User: What surface does this nanobody cover on its target, a YdcH family protein from Thaumasiovibrio?

Target: MLGEKHDLVTDFPHFSERIAEMRQQNADFKEMSQQYDDLDKQIRVLELNDSPISDMAFNRLKKHRAHLKDRLYHMLTH

Starting nanobody: QVQLVESGGGLVQAEGSLRLSCLVSGDYNEDAYMGWYRQAPGKQREFVARILMDIIKKYADSVRGRFTISKDNSKKTLYLQMGSLQPEDTAVYYCRLDEDPPYWGQGTQVTVSS

Folding the sequences together gives this model.
């Protein structure tokens, strides 16, 4: 069973309407939000399966997820 | 300054195969998403596949199981192996590097005849 979900709407529940708006209005936001949600799911799958990749590679994936989240948050608030 | 140059397109019969290449010139973040997109005449550009760090891969449903994305960081090259090609795969294929702002290649034509 996958771990706790961290997709964009789950992490920013007060922005759910604005996220839906931005996905319709802004192609870059839509693309980036899909990348984020997909990356989060695949990180959770790797955690569940005792990931076969190195700790360093796994940490780089998590760092990229954090960077995407920060960029998306900036677009939501500005 | 980053530039992307696609190659490997051409004319192929249905059920055939092609391998597209995208050469990246310049300094770029190897931990950024790269991907392939395509645009058929009169249609919107659509997502085909993307890859992050040779680990995270995603495909459009229409190509899953037939296409394989990969990259070779030592050659600074992104690949798309296309198998079981059908006429509906006919399009200009574009390479994208997802930085801020994103970079796009010029595109390479793939034509699949019946």
């Amino acid at each position: 069973m996958l771990g706790e979900k961290h997709d964009l709407v789950t992490d920013f529940p007060h922005f759910s309407e604005r996220i839906a708006e931005m996905r319709q209005q802004n192609a870059d936001f839509k693309e980036m939000s899909q990348q984020y949600d997909d990356l989060d799911k695949q990180i959770r799958v790797l955690e569940l399966n005792d990931s076969p990749i190195s700790d360093m590679a796994f940490n780089r994936l998590k760092k990229h997820r954090a960077h995407l989240k920060d960029r998306l948050y900036h677009m939501l608030t500005h | 300054q980053v530039q992307l140059v696609e190659s490997g397109g051409g004319l192929v019969q249905a059920e055939g195969s092609l391998r597209l290449s995208c050469l990246v010139s310049g300094d770029y973040n190897e931990d950024a998403y790269m991907g392939w997109y395509r645009q058929a005449p009169g249609k919107q550009r659509e997502f085909v596949a993307r890859i992050l760090m040779d680990i995270i891969k995603k495909y459009a449903d229409s190509v899953r199981g037939r296409f394989t994305i990969s990259k070779d960081n030592s050659k600074k090259t992104l690949y798309l192996q296309m198998g079981s090609l059908q006429p509906e795969d006919t399009a200009v294929y574009y390479c994208r590097l997802d930085e801020d702002p994103p970079y796009w290649g010029q595109g390479t034509q793939v034509t699949v005849s019946s």

Expert: It covers a mostly helical face, where the target's Leu39 and Leu61 lie among polar residues such as Glu31, Gln35, Gln42, Arg60 and His64. All structures and binding effects here are computed, not measured. Numbering runs sequentially along each chain, without an antibody scheme. Each step mutates the baseline, meaning the best nanobody so far.

User: What do I55L, D98A and D100W together do to predicted binding?

Expert: Decline, and a large one. In the baseline, CDR2's Ile55 rests against target Ile53 and Leu61, while in CDR3, Asp98 hydrogen-bonds to target Gln35 and Asp100 grazes target Arg71. The variant has no reliable pose, and no single mutation can be blamed.

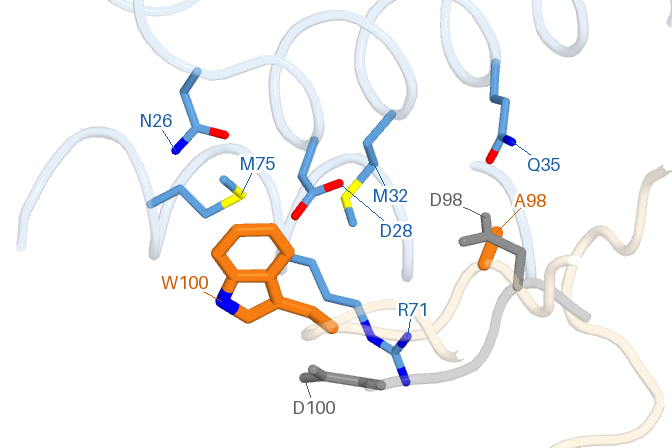
D100W and D98A near target Gln35 and Arg71, with old side chains gray, new ones orange and target residues blue. Here and below, any dashes link polar atoms that lie close in one sampled model; the description keeps to bonds found in a majority of the models.

User: Would R50Y with M53Q bind better or worse?

Expert: Far worse, by prediction. These CDR2 residues normally touch the target, Arg50 at Gln35 and Met53 at Arg60 and Leu61. Removing a charge and making a greasy side chain polar could each hurt, but the variant's placement is too uncertain to tell.

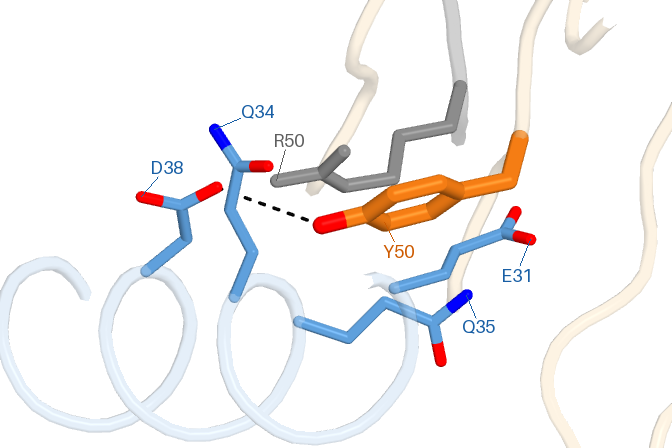
R50Y beside target Glu31, Gln34, Gln35 and Asp38.

User: Would D98M count as affinity-maturing?

Expert: No, it erodes predicted affinity. No dependable pose emerges, but methionine cannot reproduce aspartate's hydrogen bond to target Gln35, which suggests that polar contact matters.

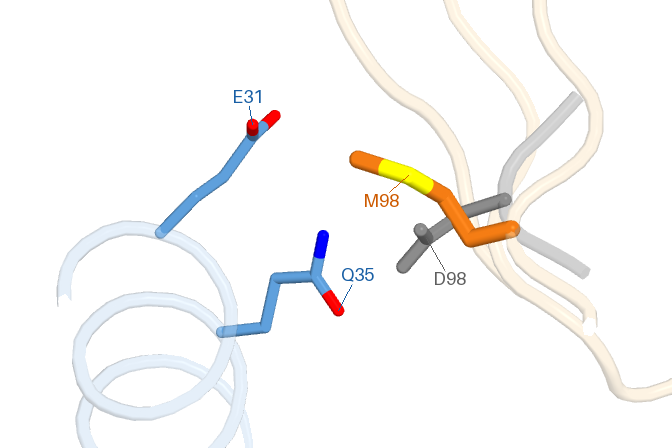
D98M beside target Glu31 and Gln35.

User: What is the verdict on L52K, I56Q and D98F?

Expert: A steep predicted decline. CDR2's Leu52 and Ile56 both cover target Leu39 and Leu61, and Asp98 bonds to target Gln35. The variant cannot be placed reliably, plausibly because it offers polar groups to the leucines and a nonpolar ring to the glutamine.

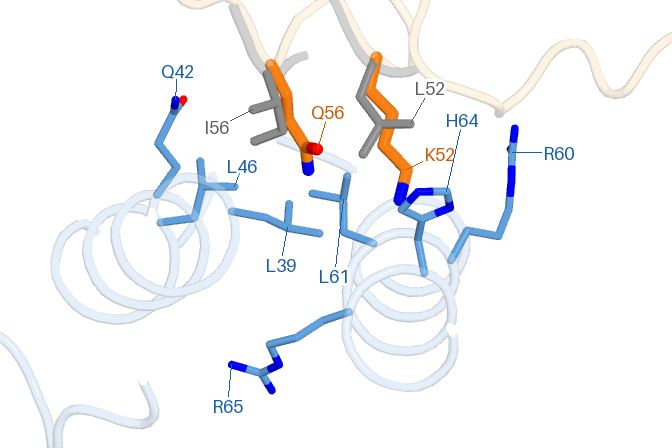
I56Q and L52K, overlaid on the baseline's pose, near target Leu39, Gln42, Leu61 and His64.

User: How does L52F with D98P compare with the baseline?

Expert: It is predicted to bind far worse, with no trustworthy pose. Phenylalanine may crowd Leu52's place among target Leu39, Leu61 and His64, while proline restricts the backbone and cannot hydrogen-bond to target Gln35.

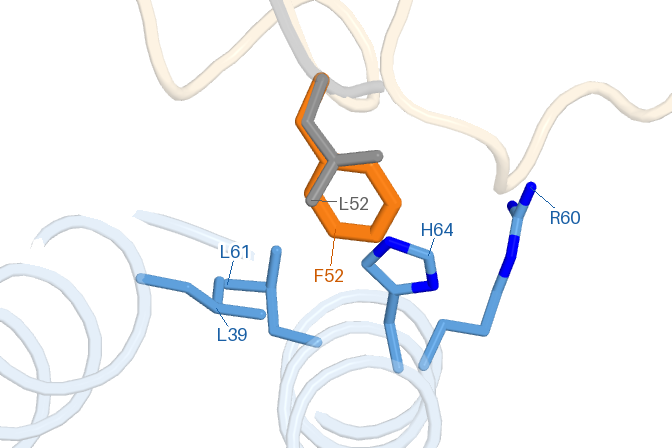
L52F among target Leu39, Leu61 and His64.

User: Does L52I alone mature affinity?

Expert: No, predicted affinity falls sharply, and the pose becomes uncertain. Isoleucine is as hydrophobic as leucine but branches nearer the backbone, so the fit against target Leu39, Leu61 and His64 probably depends on shape.

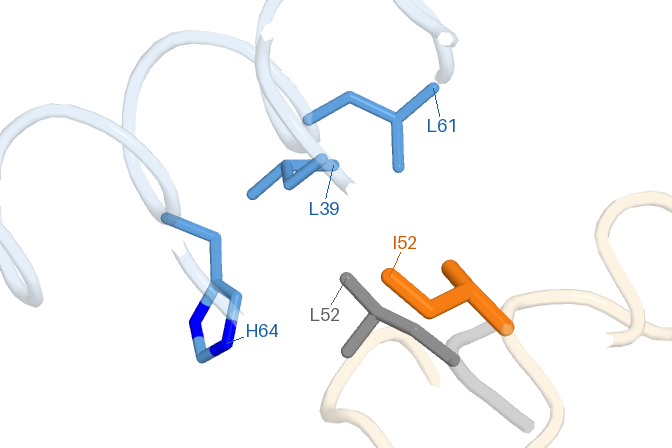
L52I among target Leu39, Leu61 and His64.

User: What is the consequence of Y33W, I56V and P102F?

Expert: Improvement, as predicted, and all three carry forward. In CDR1, Trp33 keeps tyrosine's contact with target Gln35 and trades His64 for Leu39. Val56 retains target Leu39 and Gln42, exchanging Leu61 for Asp38, and neighboring Ile55 gains target Gln42. In CDR3, Phe102 reaches target Asp28 and Met32, where proline had no stable contact. Broader nonpolar coverage may explain the gain, though the contributions cannot be separated.

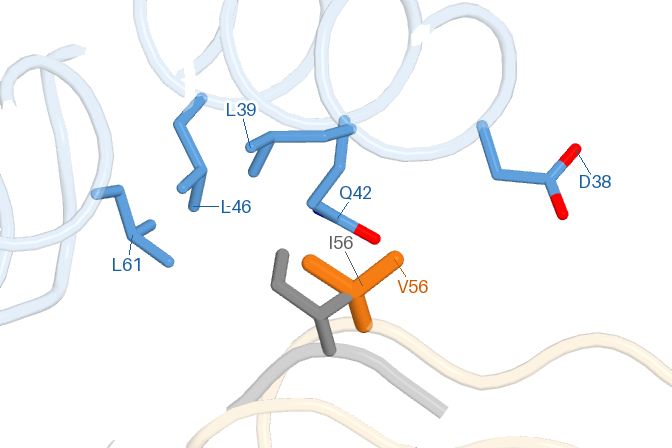
I56V near target Asp38, Leu39, Gln42 and Leu61.

User: Is A32H with L52D better or worse than this new baseline?

Expert: Much worse in the predictions, with no credible pose. CDR1's Ala32 has no lasting target contact, whereas Leu52 now lies against target Leu39 and His64. Burying aspartate there is probably costly, though the histidine may contribute.

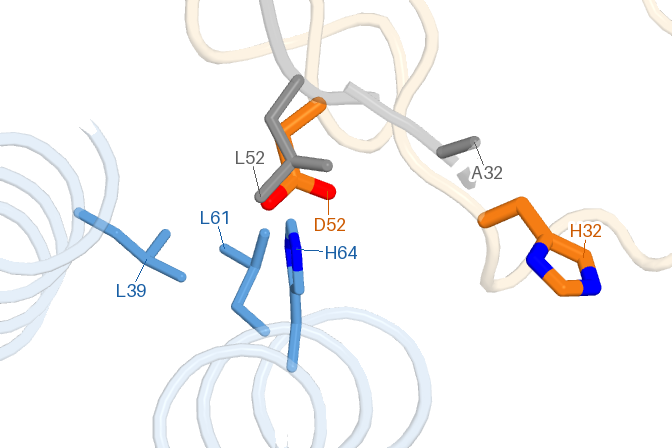
L52D and A32H with target Leu39, Leu61 and His64.

User: Is P101G an affinity-maturing mutation?

Expert: Yes, predicted affinity rises greatly, and this becomes the baseline. The contacts do not explain it: neither residue steadily touches the target, and Ile55 even loses target Ile53. Glycine's flexibility may let CDR3 settle more comfortably.

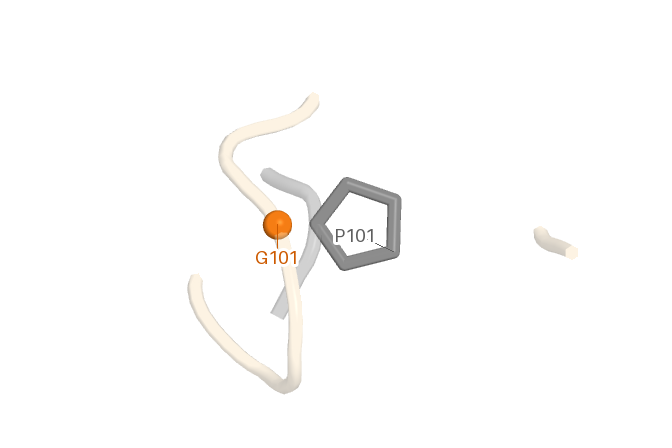
P101G, with no target residue close enough to draw.

User: What does V56A do?

Expert: Decline, predicted to be large. Valine nestles against target Asp38, Leu39 and Gln42, whereas alanine only brushes the latter two and seems too small. Elsewhere, Ile55 loses target Gln42 and Arg50 its hydrogen bond to target Gln34. A new salt bridge from Asp98 to target Arg71 does not compensate.

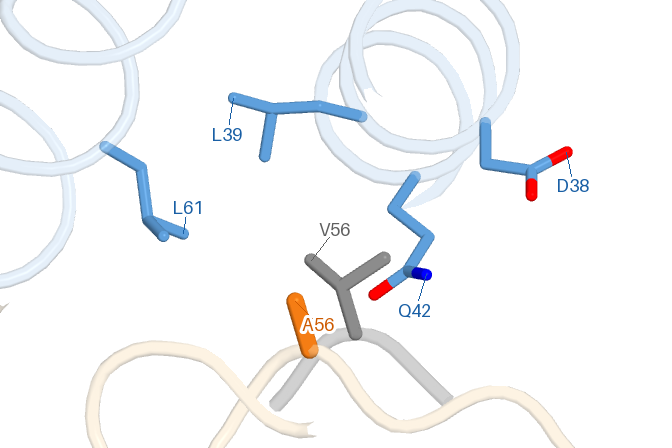
V56A near target Asp38, Leu39 and Gln42.

User: Would F102V bind better or worse?

Expert: Neither; the prediction is about the same, so Phe102 stays. Valine keeps the contact with target Asp28 and gives up Met32, suggesting the ring's extra reach adds little here.

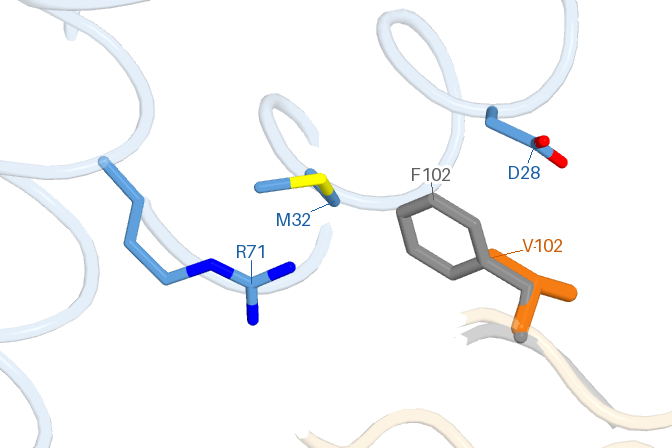
F102V near target Asp28, Met32 and Arg71.

User: Do L52E and R96H mature affinity?

Expert: No, they badly erode predicted affinity and leave no convincing pose. Glutamate brings charge to Leu52's site against target Leu39 and His64. Histidine replaces CDR3's Arg96, which forms a salt bridge with target Asp28 and leans on Glu31. Either could contribute.

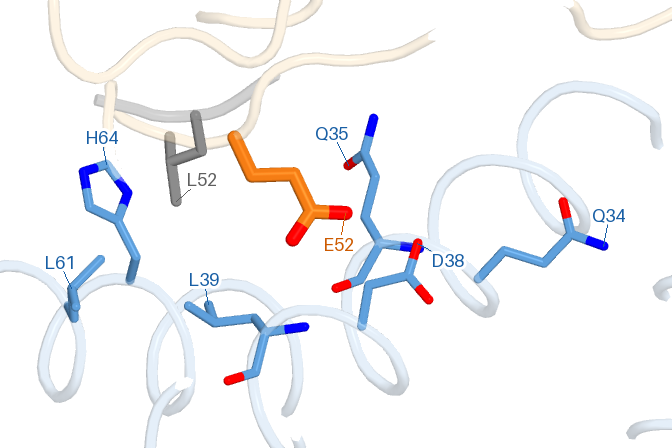
L52E, overlaid on the baseline's pose, near target Leu39, Leu61 and His64.

User: How would you sum up I55L with V56N?

Expert: A large predicted decline. Leu55 keeps target Leu61, adds Ile53 and swaps packing on Gln42 for a backbone hydrogen bond. Asn56 also bonds to target Gln42 but abandons valine's contacts with Asp38 and Leu39, and the binder's Lys58 loses Asp38 too. The new hydrogen bonds apparently cannot replace that packing.

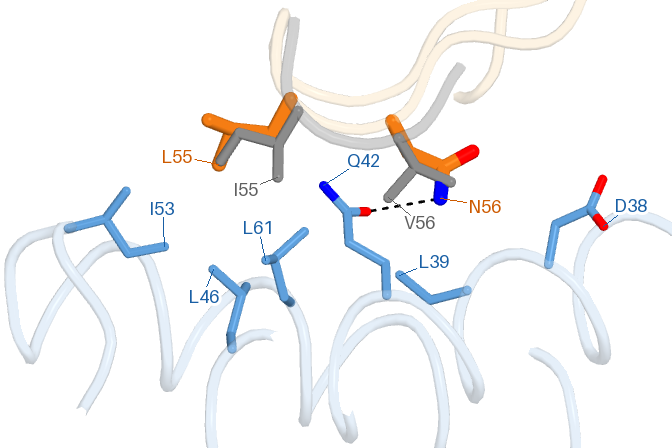
I55L and V56N near target Asp38, Leu39, Gln42, Ile53 and Leu61.

User: Does W33A with R96D beat the baseline?

Expert: No, it is expected to bind far worse, and its position is unresolved. Alanine removes the ring covering target Gln35 and Leu39, while aspartate puts negative charge where arginine meets target Asp28 and Glu31. Lost packing and repulsion are both plausible causes.

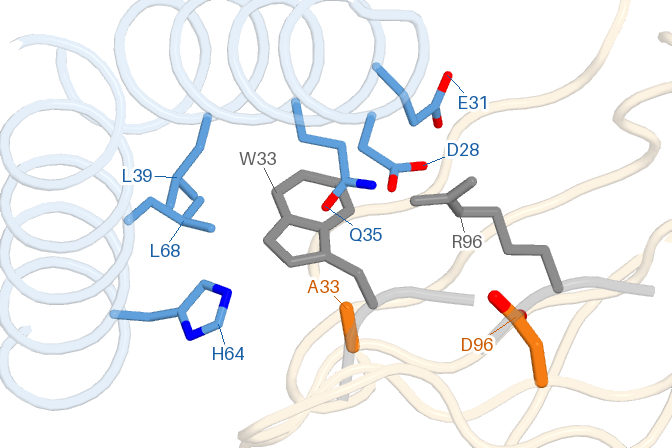
W33A and R96D near target Asp28, Glu31, Gln35 and Leu39.

User: Would R50S, I55V and D98E be affinity-maturing?

Expert: No, modelled affinity drops steeply, without a reliable pose. Arg50 by now forms salt bridges with target Glu31 and Asp38, which serine cannot do. Valine shortens the side chain touching target Gln42 and Leu61, and glutamate lengthens an acid that bonds to target Gln35 but sits close to the like-charged Glu31.

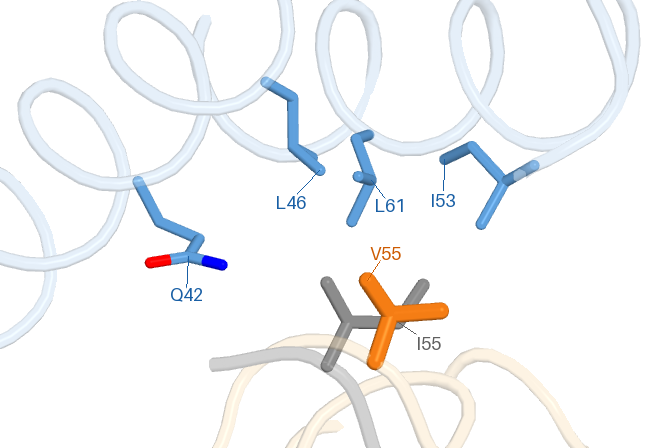
I55V near target Gln42, Ile53 and Leu61.

User: What is the effect of R50K, D98S and F102P?

Expert: Decline, a large one by prediction. Lys50 keeps the salt bridge to target Asp38 but loses Glu31, Gln34 and Gln35, suggesting that charge alone cannot replace arginine's broad tip. Ser98 still bonds to target Gln35, while Pro102 lets go of target Asp28 and Met32. The blame may be shared.

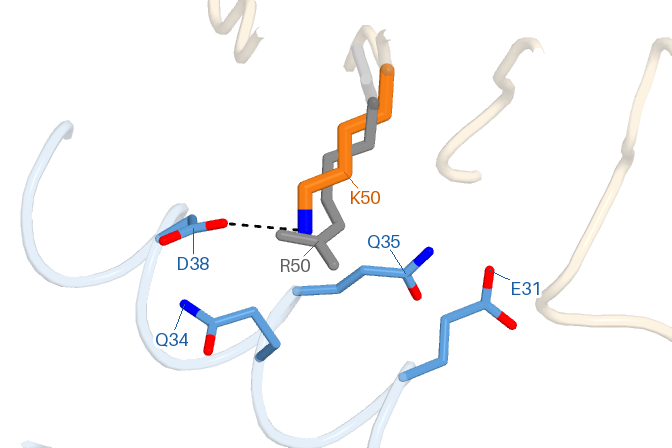
R50K beside target Glu31, Gln34, Gln35 and Asp38.

User: Would Y28T with R96Y bind better or worse?

Expert: Better, by prediction, and both join the baseline. CDR1 position 28 has no steady target contact either way. Tyr96 gives up arginine's salt bridge to target Asp28, but still lies against Glu31 and hydrogen-bonds to both it and Gln35. Asp98 gains a salt bridge to target Arg71, Asp100 a hydrogen bond to target His67, and Phe102 a contact with target Glu31. This network may explain the gain, though neither mutation is tested alone.

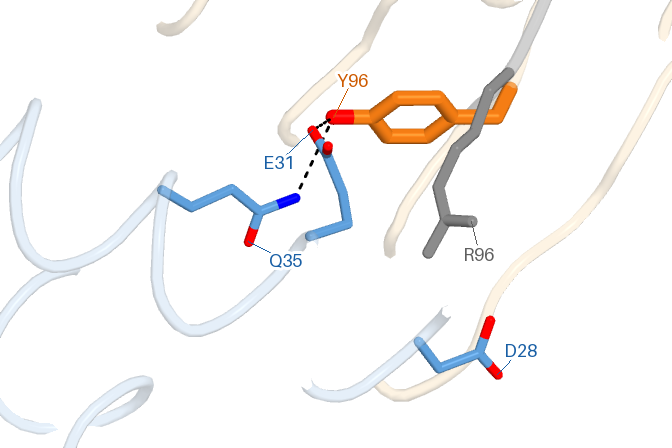
R96Y beside target Asp28, Glu31 and Gln35.

User: Do D31F, V56F and D100E mature affinity?

Expert: No, predicted affinity is much lower. CDR1's Asp31 has a salt bridge to target Arg60 and a backbone hydrogen bond to His64; phenylalanine merely rests on Arg60, although the binder's Glu30 takes up the bridge. Phe56 keeps target Asp38 and Gln42, but both it and Leu52 lose target Leu39, perhaps through crowding. Glu100 preserves the bond to target His67.

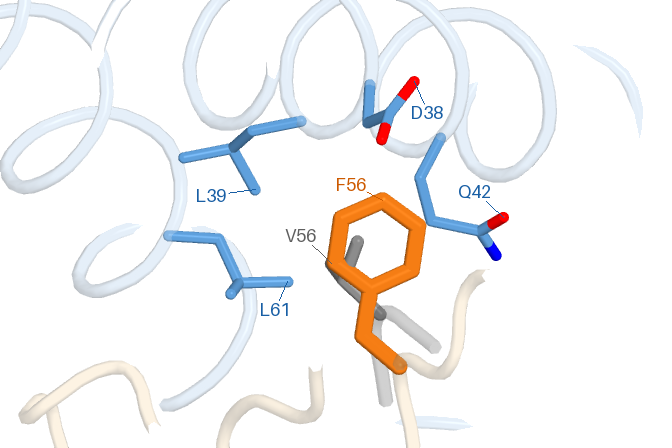
V56F near target Asp38, Leu39, Gln42 and Leu61.

User: Which design comes out best, and what does this target want?

Expert: The best carries Y28T, Y33W, I56V, R96Y, P101G and P102F. It is predicted to bind far better than the start, with a confidently modelled interface.

Final nanobody: QVQLVESGGGLVQAEGSLRLSCLVSGDTNEDAWMGWYRQAPGKQREFVARILMDIVKKYADSVRGRFTISKDNSKKTLYLQMGSLQPEDTAVYYCYLDEDGFYWGQGTQVTVSS

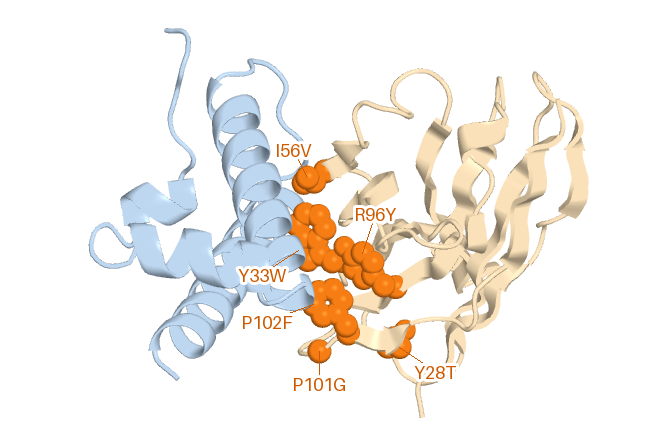
The final complex, with the target pale blue, the binder pale orange and side chains that differ from the start as orange spheres.

The predictions favor closely fitted nonpolar side chains over the target's Leu39 and Leu61, supplied by the binder's Trp33, Leu52, Met53, Ile55 and Val56. Position 52 appears to need leucine, since even isoleucine fares badly, and position 56 suits a medium, branched side chain.

Around that core, they favor polar partners: the binder's Arg50 for target Glu31 and Asp38, Asp31 for target Arg60, Tyr96 for target Glu31 and Gln35, and Asp98 for target Gln35 and Arg71. Glycine at binder position 101 is strongly favored without steady contact, while 102 accepts phenylalanine or valine.

They argue against charge or altered shape at binder position 52, alanine at 56 and a nonpolar residue at 98. Replacing Arg50, or making 56 polar or bulky, also looks risky, though that evidence comes only from combined mutations.